# A minibinder against a Paracoccaceae universal stress protein

The binder covered the last strand of a universal stress protein from Paracoccaceae, along with neighboring helices and the protein's N-terminus. No binder described here was made or assayed, so all structures and binding effects are predictions.

Target sequence: MYRNILVPVDLTHEEVANRILTLAKRLSASGARVTVIHVLPDIPSYVDTYVPHDVREARAKEQREILERMVAAAGLKADVRIAYGPPHNRILDVLDEVAPDLVIIGSHRPGLSDYFLGSTAARVVRHAQCSVLVDR

Starting binder, 82 residues: GRLSDEKVEKLKRQAAEIAKVMIKAAAGDRPIKSIVMNISVNDKGEYSVEVFVKAASSDRSLYIYLPLVFDEDARLLNNPLN

Co-folded model of the target and the binder:
């Protein structure tokens, strides 16, 4: 049973997200710390106009509320985080901060034949000296 | 520590049992398709056993990476099952 679990989710694929949240509940020890993160893409690079700060905050608040409901439905008590930027970087930032003993990653691409697991999972395995679980 | 054939087999058996328990906890009775292990000795003389497990049914796969560390007497130092 794990005591400090990091769960990067992709809210654009809620079924996969629900599966990995259920795994996090199943694999967590009593009193485990669970951190759940969803990373939103940055402002589109093709736009000359900067997106106002309050629009970004409103979008993050909306996504946080959705993720909090999913976490509660899985029976988890978790630190829910929304970040903006490149997903690999933001996930590794949180990994370095919380130093988990387990990372649970979902894959949603049908017919994915990539080596082990996509670039995020490979980066996490090489970077983190902890267990990694990849659900496809 | 030194990697005798007897030591390697002891490490493999313990790592396989841990991996089977982890798969049962994560995926129930989903069939194990492969278990691959990389065994080495670190700078402290401890045995590093990296376990890669694939469990799969027809439409879903679960991959587990377990970085296990054993002391020179082959006792597990970082048991994920605690």
């Amino acid at each position: 049973m794990y005591r400090n679990i990091l769960v990067p989710v992709d809210l654009t694929h809620e079924e996969v997200a629900n599966r990995i949240l259920t795994l996090a509940k199943r694999l967590s020890a009593s009193g485990a710390r669970v951190t759940v993160i969803h990373v939103l893409p940055d402002i589109p690079s093709y736009v000359d106009t900067y997106v106002p700060h309050d629009v970004r905050e409103a979008r993050a608040k909306e996504q946080r509320e959705i993720l909090e409901r999913m976490v509660a439905a899985a029976g988890l008590k978790a630190d829910v985080r929304i970040a903006y930027g490149p997903p690999h970087n933001r996930i590794l930032d949180v990994l370095d901060e919380v130093a988990p003993d387990l990372v649970i990653i979902g894959s949603h691409r049908p017919g994915l034949s990539d080596y082990f697991l996509g670039s995020t999972a490979a980066r996490v395995v090489r970077h983190a000296q902890c267990s990694v679980l990849v659900d496809r | 520590g030194r990697l005798s054939d007897e030591k390697v087999e002891k490490l493999k058996r313990q790592a396989a049992e841990i991996a089977k328990v982890m798969i049962k906890a994560a995926a129930g009775d989903r069939p194990i398709k492969s278990i691959v292990m990389n065994i080495s000795v670190n700078d402290k003389g401890e045995y590093s056993v990296e376990v890669f497990v694939k469990a799969a049914s027809s439409d879903r796969s679960l991959y587990i990476y377990l970085p296990l560390v054993f002391d020179e007497d082959a006792r597990l130092l970082n048991n994920p099952l605690n």

The binder's third strand paired with target Val132, Val134 and Arg136 through backbone hydrogen bonds. Its first helix rested against target Tyr2, Arg26 and Leu27, and its Pro80 met target Met1. Each design was built on and compared with the parent, the best design up to that point. All substitutions were in the binder.

## 1. Alanine 27 to leucine

Changing alanine 27 to leucine was computed to be strongly unfavorable. Ala27, in the first helix, had only grazed target Arg26, and the leucine variant could not be placed reliably on the target. There may have been too little room for a larger side chain. The parent was kept.

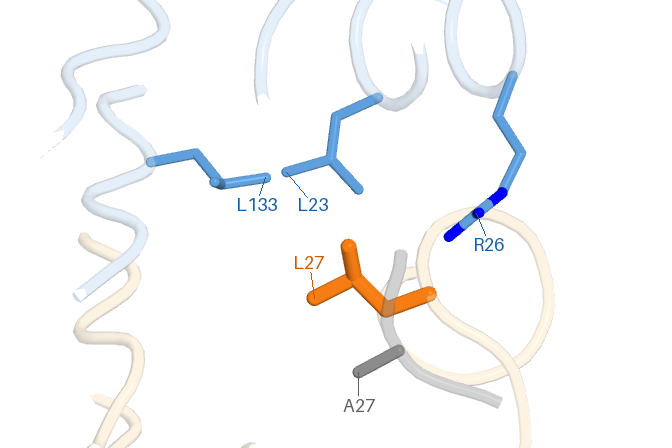
Alanine 27 to leucine, overlaid on the parent's pose near target Leu23, Arg26 and Leu133, with the old side chain gray, the new one orange and target residues blue. Each close-up shows one of several predicted models, with close polar atoms joined by dashes; the text goes by what most predictions agree on, which may be fewer bonds.

## 2. Serine 57 to glutamate

With serine 57 changed to glutamate, the design came out ahead in the prediction and became the parent. Neither residue at this loop position touched the target consistently. Binder Tyr63 gained a hydrogen bond to the backbone of target Asp114, but the contacts did not reveal how glutamate helped.

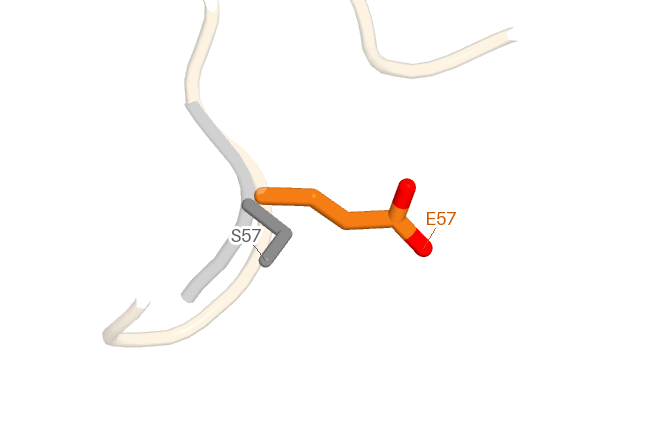
Serine 57 to glutamate, with no target residue near enough to draw.

## 3. Alanine 27 to leucine

Alanine 27 to leucine, now alongside Glu57, was far inferior by the score. Ala27 had no consistent target contact in this parent, yet leucine again left the binding position uncertain. Crowding within the binder was one possible cause, and alanine stayed.

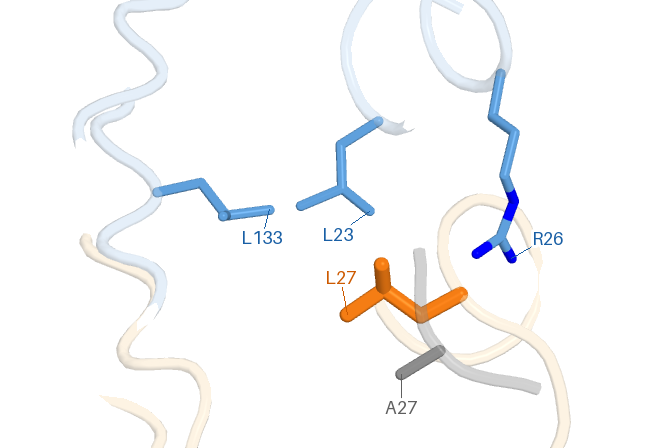
Alanine 27 to leucine, near target Leu23, Arg26 and Leu133.

## 4. Isoleucine 64 to threonine and tyrosine 65 to valine

Substituting isoleucine 64 to threonine and tyrosine 65 to valine put the design far behind in the prediction. In the parent's third strand, Ile64 had lain against target Leu133, and Tyr65 against target Val125 and Val132. The variant had no dependable pose and was dropped. Both changes removed nonpolar surface, a plausible cost, but their effects could not be separated.

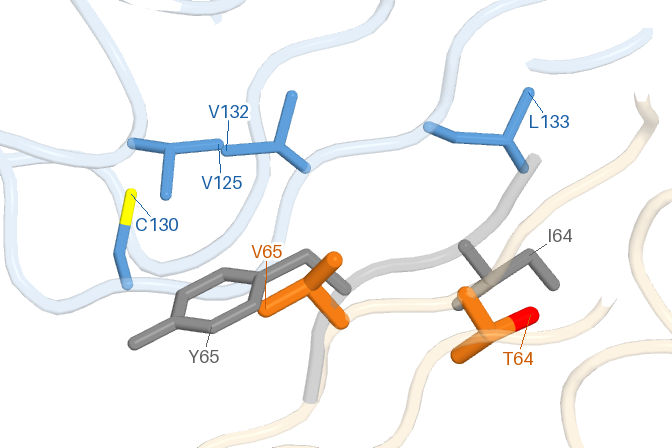
Isoleucine 64 to threonine and tyrosine 65 to valine, overlaid on the parent's pose near target Val125, Val132 and Leu133.

## 5. Tyrosine 65 to glycine and proline 67 to isoleucine

Tyrosine 65 to glycine with proline 67 to isoleucine was computed to be highly unfavorable. Tyr65 had covered target Val125 and Val132, and Pro67 had fitted against target Cys130 and Ser131. No trustworthy complex emerged, so the parent remained. Adding a glycine and removing a proline both loosen a backbone, which may have disturbed strand pairing.

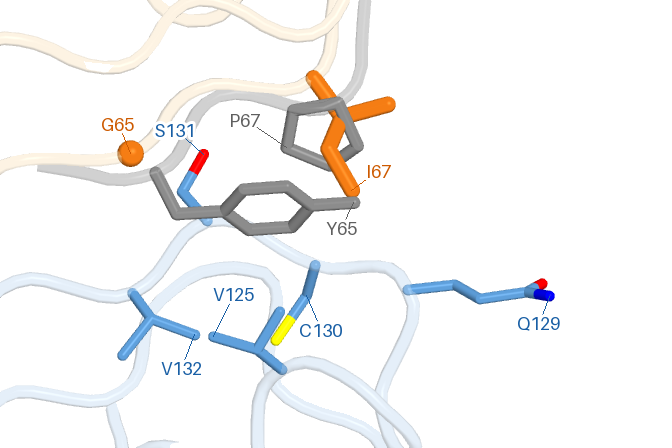
Tyrosine 65 to glycine and proline 67 to isoleucine, overlaid on the parent's pose near target Val125, Cys130, Ser131 and Val132.

## 6. Leucine 66 to phenylalanine

The leucine 66 to phenylalanine design was greatly inferior by the score and was discarded. Leu66, in the third strand, had only brushed target Tyr2 and Ser131, yet with phenylalanine the binder's placement became unreliable. Leucine may have been supporting the binder's own fold in a space unsuited to a ring.

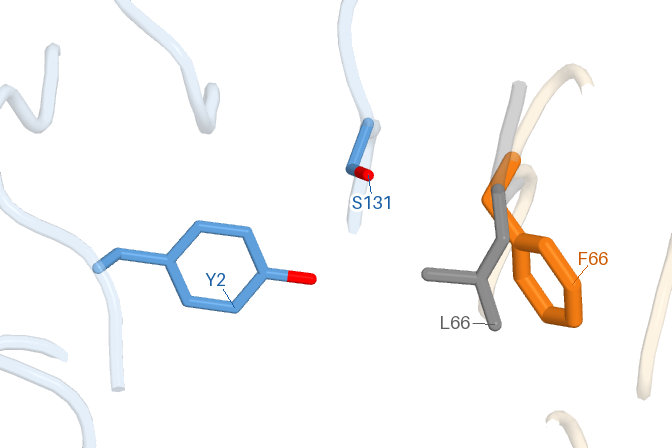
Leucine 66 to phenylalanine, beside target Tyr2 and Ser131.

## 7. Tyrosine 63 to phenylalanine and tyrosine 65 to lysine

Together, tyrosine 63 to phenylalanine and tyrosine 65 to lysine were computed to be favorable, and both were carried forward. Tyr63 had hydrogen-bonded to target Asp114 and Arg136 and touched target Leu117 and Val134. Phe63, lacking the hydroxyl, settled against target Val125 and Val134. Lys65 gave up tyrosine's packing against target Val132 but still lay along target Val125, and it hydrogen-bonded to the backbone of target Val125 and Ala128.

Strand pairing held at both positions, and binder Lys54 gained a hydrogen bond to the backbone of target Asp114. Lysine's amine plausibly suited carbonyls exposed at the end of the target helix, though the credit belonged to the pair.

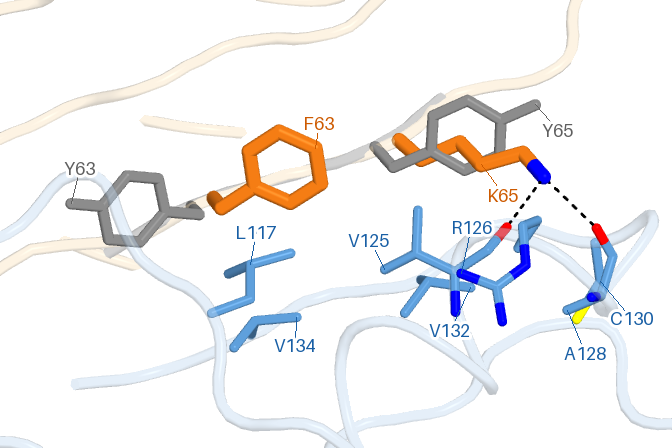
Tyrosine 63 to phenylalanine and tyrosine 65 to lysine, near target Leu117, Val125, Ala128, Val132 and Val134.

## 8. Lysine 65 to valine

Lysine 65 to valine came out behind in the prediction. Valine preserved strand pairing with target Val132 and contact with target Val125, but could not make lysine's side-chain hydrogen bonds. Binder Phe63 also shifted from target Val125 and Val134 toward target Asp114. This suggested that lysine's reach and polar tip mattered, and it was retained.

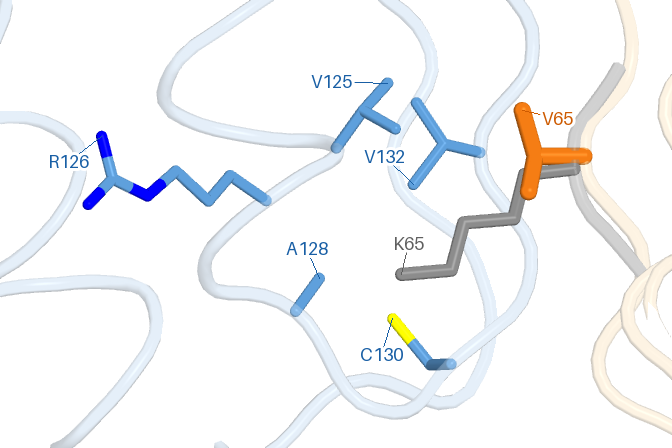
Lysine 65 to valine, near target Val125, Ala128 and Val132.

## 9. Lysine 54 to histidine

Changing lysine 54 to histidine left the design about level by the score. Lys54, in the second strand, had formed a salt bridge and a hydrogen bond with target Asp114. Histidine lost both but rested against target Asp114 and Tyr115, while binder Phe63 reached target Leu117. The new packing may have offset the lost polar contacts. The parent kept lysine.

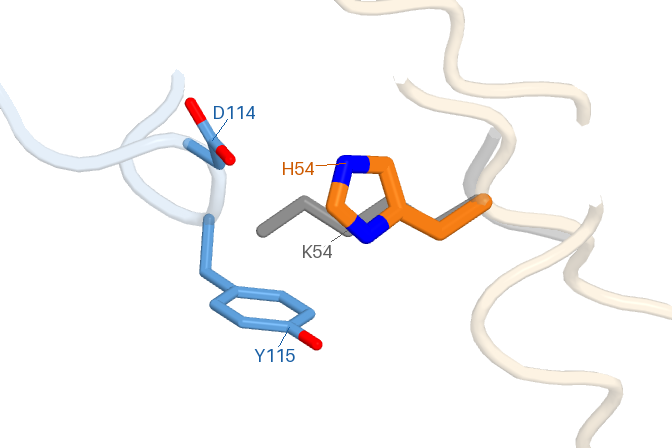
Lysine 54 to histidine, beside target Asp114 and Tyr115.

## 10. Arginine 30 to glutamate

Arginine 30 to glutamate was superior by the score, giving a new parent. Arg30, in a loop, had made glancing contact with target Asp135, whereas glutamate had no lasting contact. Binder Met22 now nestled against target Leu27, Leu102 and Leu133, although hydrogen bonds from binder Ala26 to target Arg26 and from binder Lys54 to target Asp114 disappeared. The charge reversal may have acted indirectly, letting the first helix seat its methionine in this hydrophobic patch.

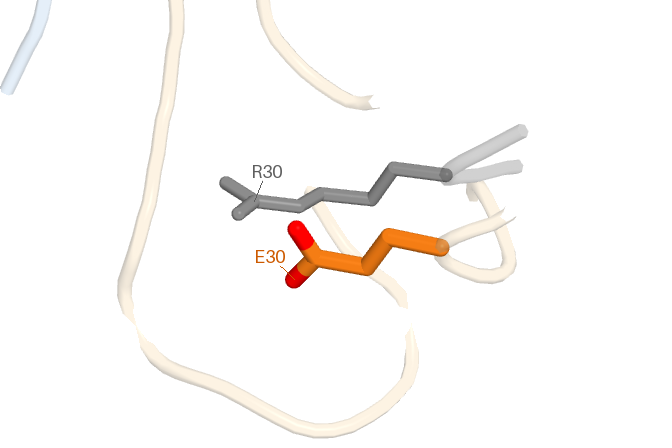
Arginine 30 to glutamate, with the old binder overlaid on the new pose and no target residue near enough to draw.

## 11. Serine 61 to glutamine and leucine 66 to tyrosine

Serine 61 to glutamine plus leucine 66 to tyrosine fell far behind in the prediction, and neither was adopted. Gln61 kept serine's hydrogen bonds with target Arg136 and added one to the backbone of target Tyr115. Tyr66 pressed against target Ser131, which leucine had only skimmed. However, binder Met22 lost target Leu27 and Leu102, and binder Ala25 lost target Arg26. Design 6 made the ring at position 66 a suspect, but glutamine was not tried alone.

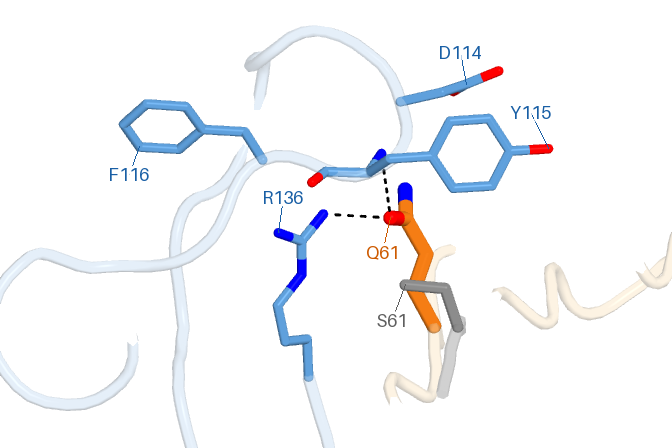
Serine 61 to glutamine, near target Asp114, Tyr115, Phe116 and Arg136.

## 12. Leucine 66 to glutamate

The prediction for leucine 66 to glutamate was strongly unfavorable, so leucine stayed. Glutamate turned a faint contact with target Ser131 into a hydrogen bond. Meanwhile, binder Met22, Ala25 and Ala26 lost contact with target Leu102, Arg26 and Leu23, respectively. As with the rings, replacing leucine may have upset the packing that positioned the first helix.

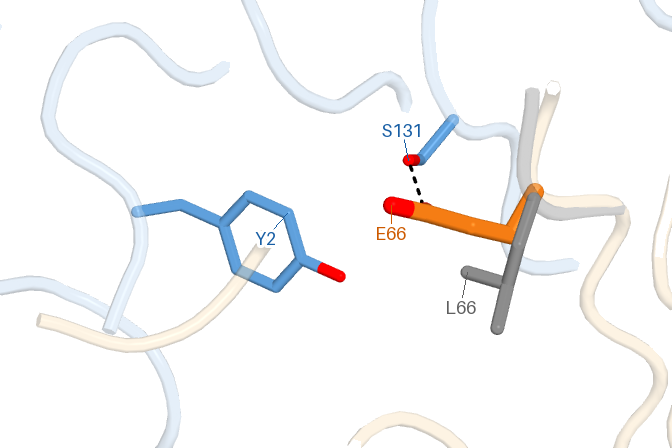
Leucine 66 to glutamate, beside target Tyr2 and Ser131.

## 13. Isoleucine 39 to phenylalanine and lysine 65 to phenylalanine

Isoleucine 39 to phenylalanine with lysine 65 to phenylalanine was computed to be roughly neutral, and the parent was unchanged. Position 39, in the first strand, had no regular target contact with either residue. Phe65 kept the strand pairing and exchanged lysine's hydrogen bond to target Val125 for nonpolar contact with target Val125 and Val132. Binder Phe63 moved from target Val125 to Leu117.

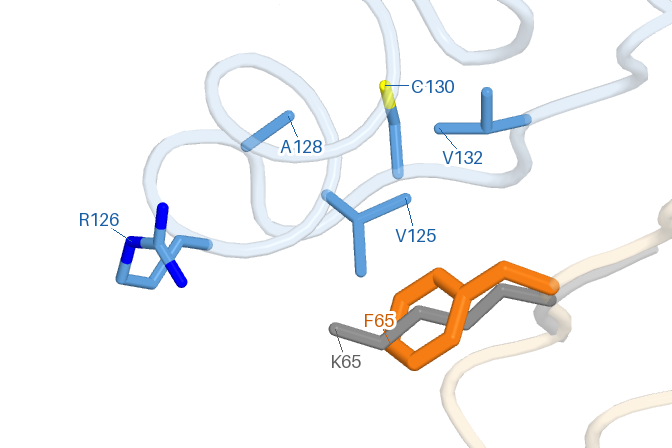
Lysine 65 to phenylalanine in the double substitution, near target Val125, Ala128 and Val132.

## 14. Isoleucine 64 to valine and leucine 66 to phenylalanine

The design with isoleucine 64 to valine and leucine 66 to phenylalanine was far inferior by the score and was set aside. Val64 and Phe66 sat more firmly against target Leu133 and Ser131, respectively, than the residues they replaced. Yet the first helix lost contacts with target Arg26, Leu27 and Leu102. This resembled the other substitutions at position 66, leaving valine's share unknown.

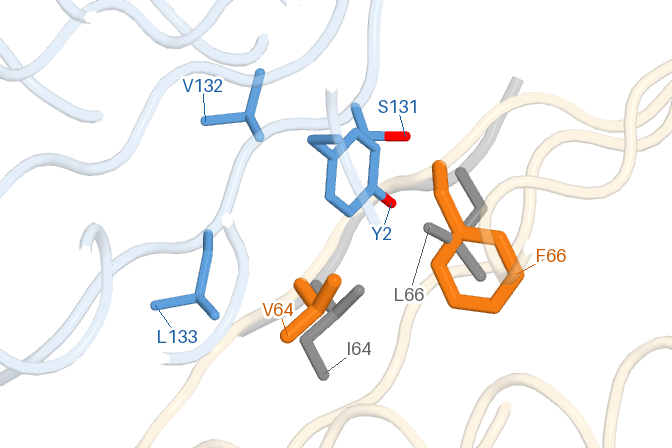
Isoleucine 64 to valine and leucine 66 to phenylalanine, near target Tyr2, Ser131, Val132 and Leu133.

## 15. Lysine 65 to phenylalanine

On its own, lysine 65 to phenylalanine came out far behind in the prediction, and lysine was kept. As in design 13, the ring covered target Val125 and Val132 in place of lysine's hydrogen bond. This time, binder Met22 also lost target Leu27, Leu102 and Leu133. The comparison suggested that binder Phe39 had compensated in design 13, perhaps through internal packing, though the contacts did not show how.

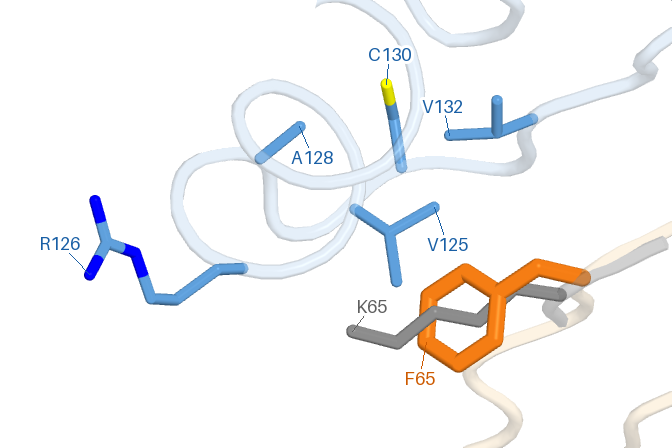
Lysine 65 to phenylalanine alone, near target Val125, Ala128 and Val132.

## 16. Proline 67 to leucine

Proline 67 to leucine was computed to be unfavorable by a large margin and was not kept. Proline had fitted against target Cys130 and Ser131. Leucine still touched the cysteine and made a backbone hydrogen bond to the serine, but binder Met22 lost target Leu102 and Leu133, and binder Ala25 lost target Arg26. Proline's rigidity may have helped hold strand and helix against the target together.

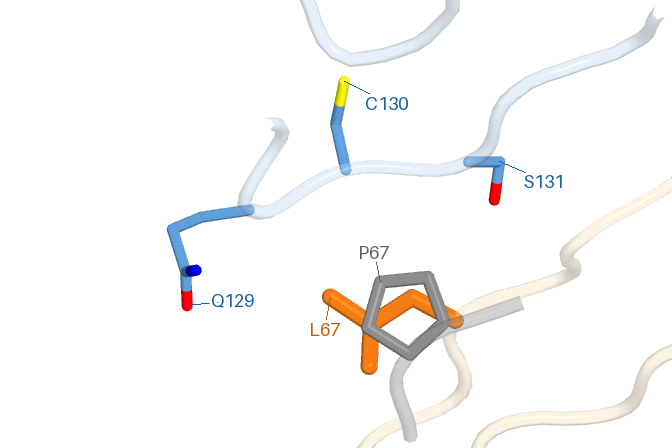
Proline 67 to leucine, near target Gln129, Cys130 and Ser131.

## The best design and what the target favors

Design 10 was the best overall, far ahead of the start in the prediction and with a confidently modelled interface. It carried arginine 30 to glutamate, serine 57 to glutamate, tyrosine 63 to phenylalanine and tyrosine 65 to lysine.

Final binder: GRLSDEKVEKLKRQAAEIAKVMIKAAAGDEPIKSIVMNISVNDKGEYSVEVFVKAAESDRSLFIKLPLVFDEDARLLNNPLN

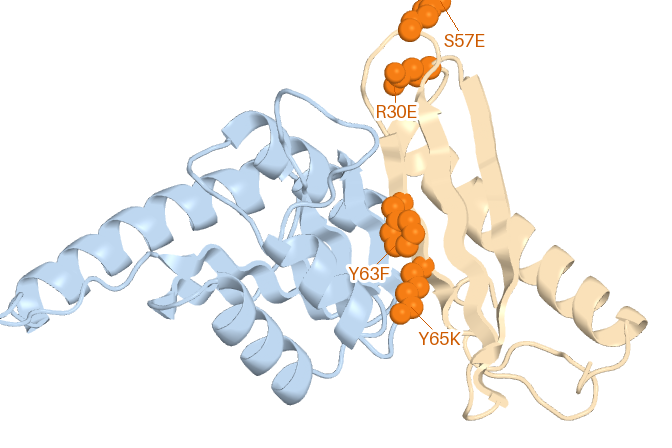
The final complex, with the target pale blue, the binder pale orange and side chains that differ from the start as orange spheres.

The predictions favored a strand paired through binder positions 61, 63 and 65 with target Arg136, Val134 and Val132. Along it, they favored the combination of nonpolar Phe63 over target Val125 and Val134 with long, polar Lys65 reaching the backbone of target Val125. The rest of the modelled interface rested largely on hydrophobic binder Met22 against target Tyr2, Leu27, Leu102 and Leu133, small binder Ala25 and Ala26 against the target helix, and binder Pro80 at the target's N-terminus. Glutamate was preferred at binder loop positions 30 and 57 despite making no steady contact, and position 54 accepted lysine or histidine beside target Asp114.

The predictions argued against enlarging binder Ala27 to leucine, putting a ring or an acid in place of Leu66, replacing Pro67, or changing Lys65 alone to valine or phenylalanine. New contacts along the strand were repeatedly computed to be a poor trade when the first helix lost its seat on the target.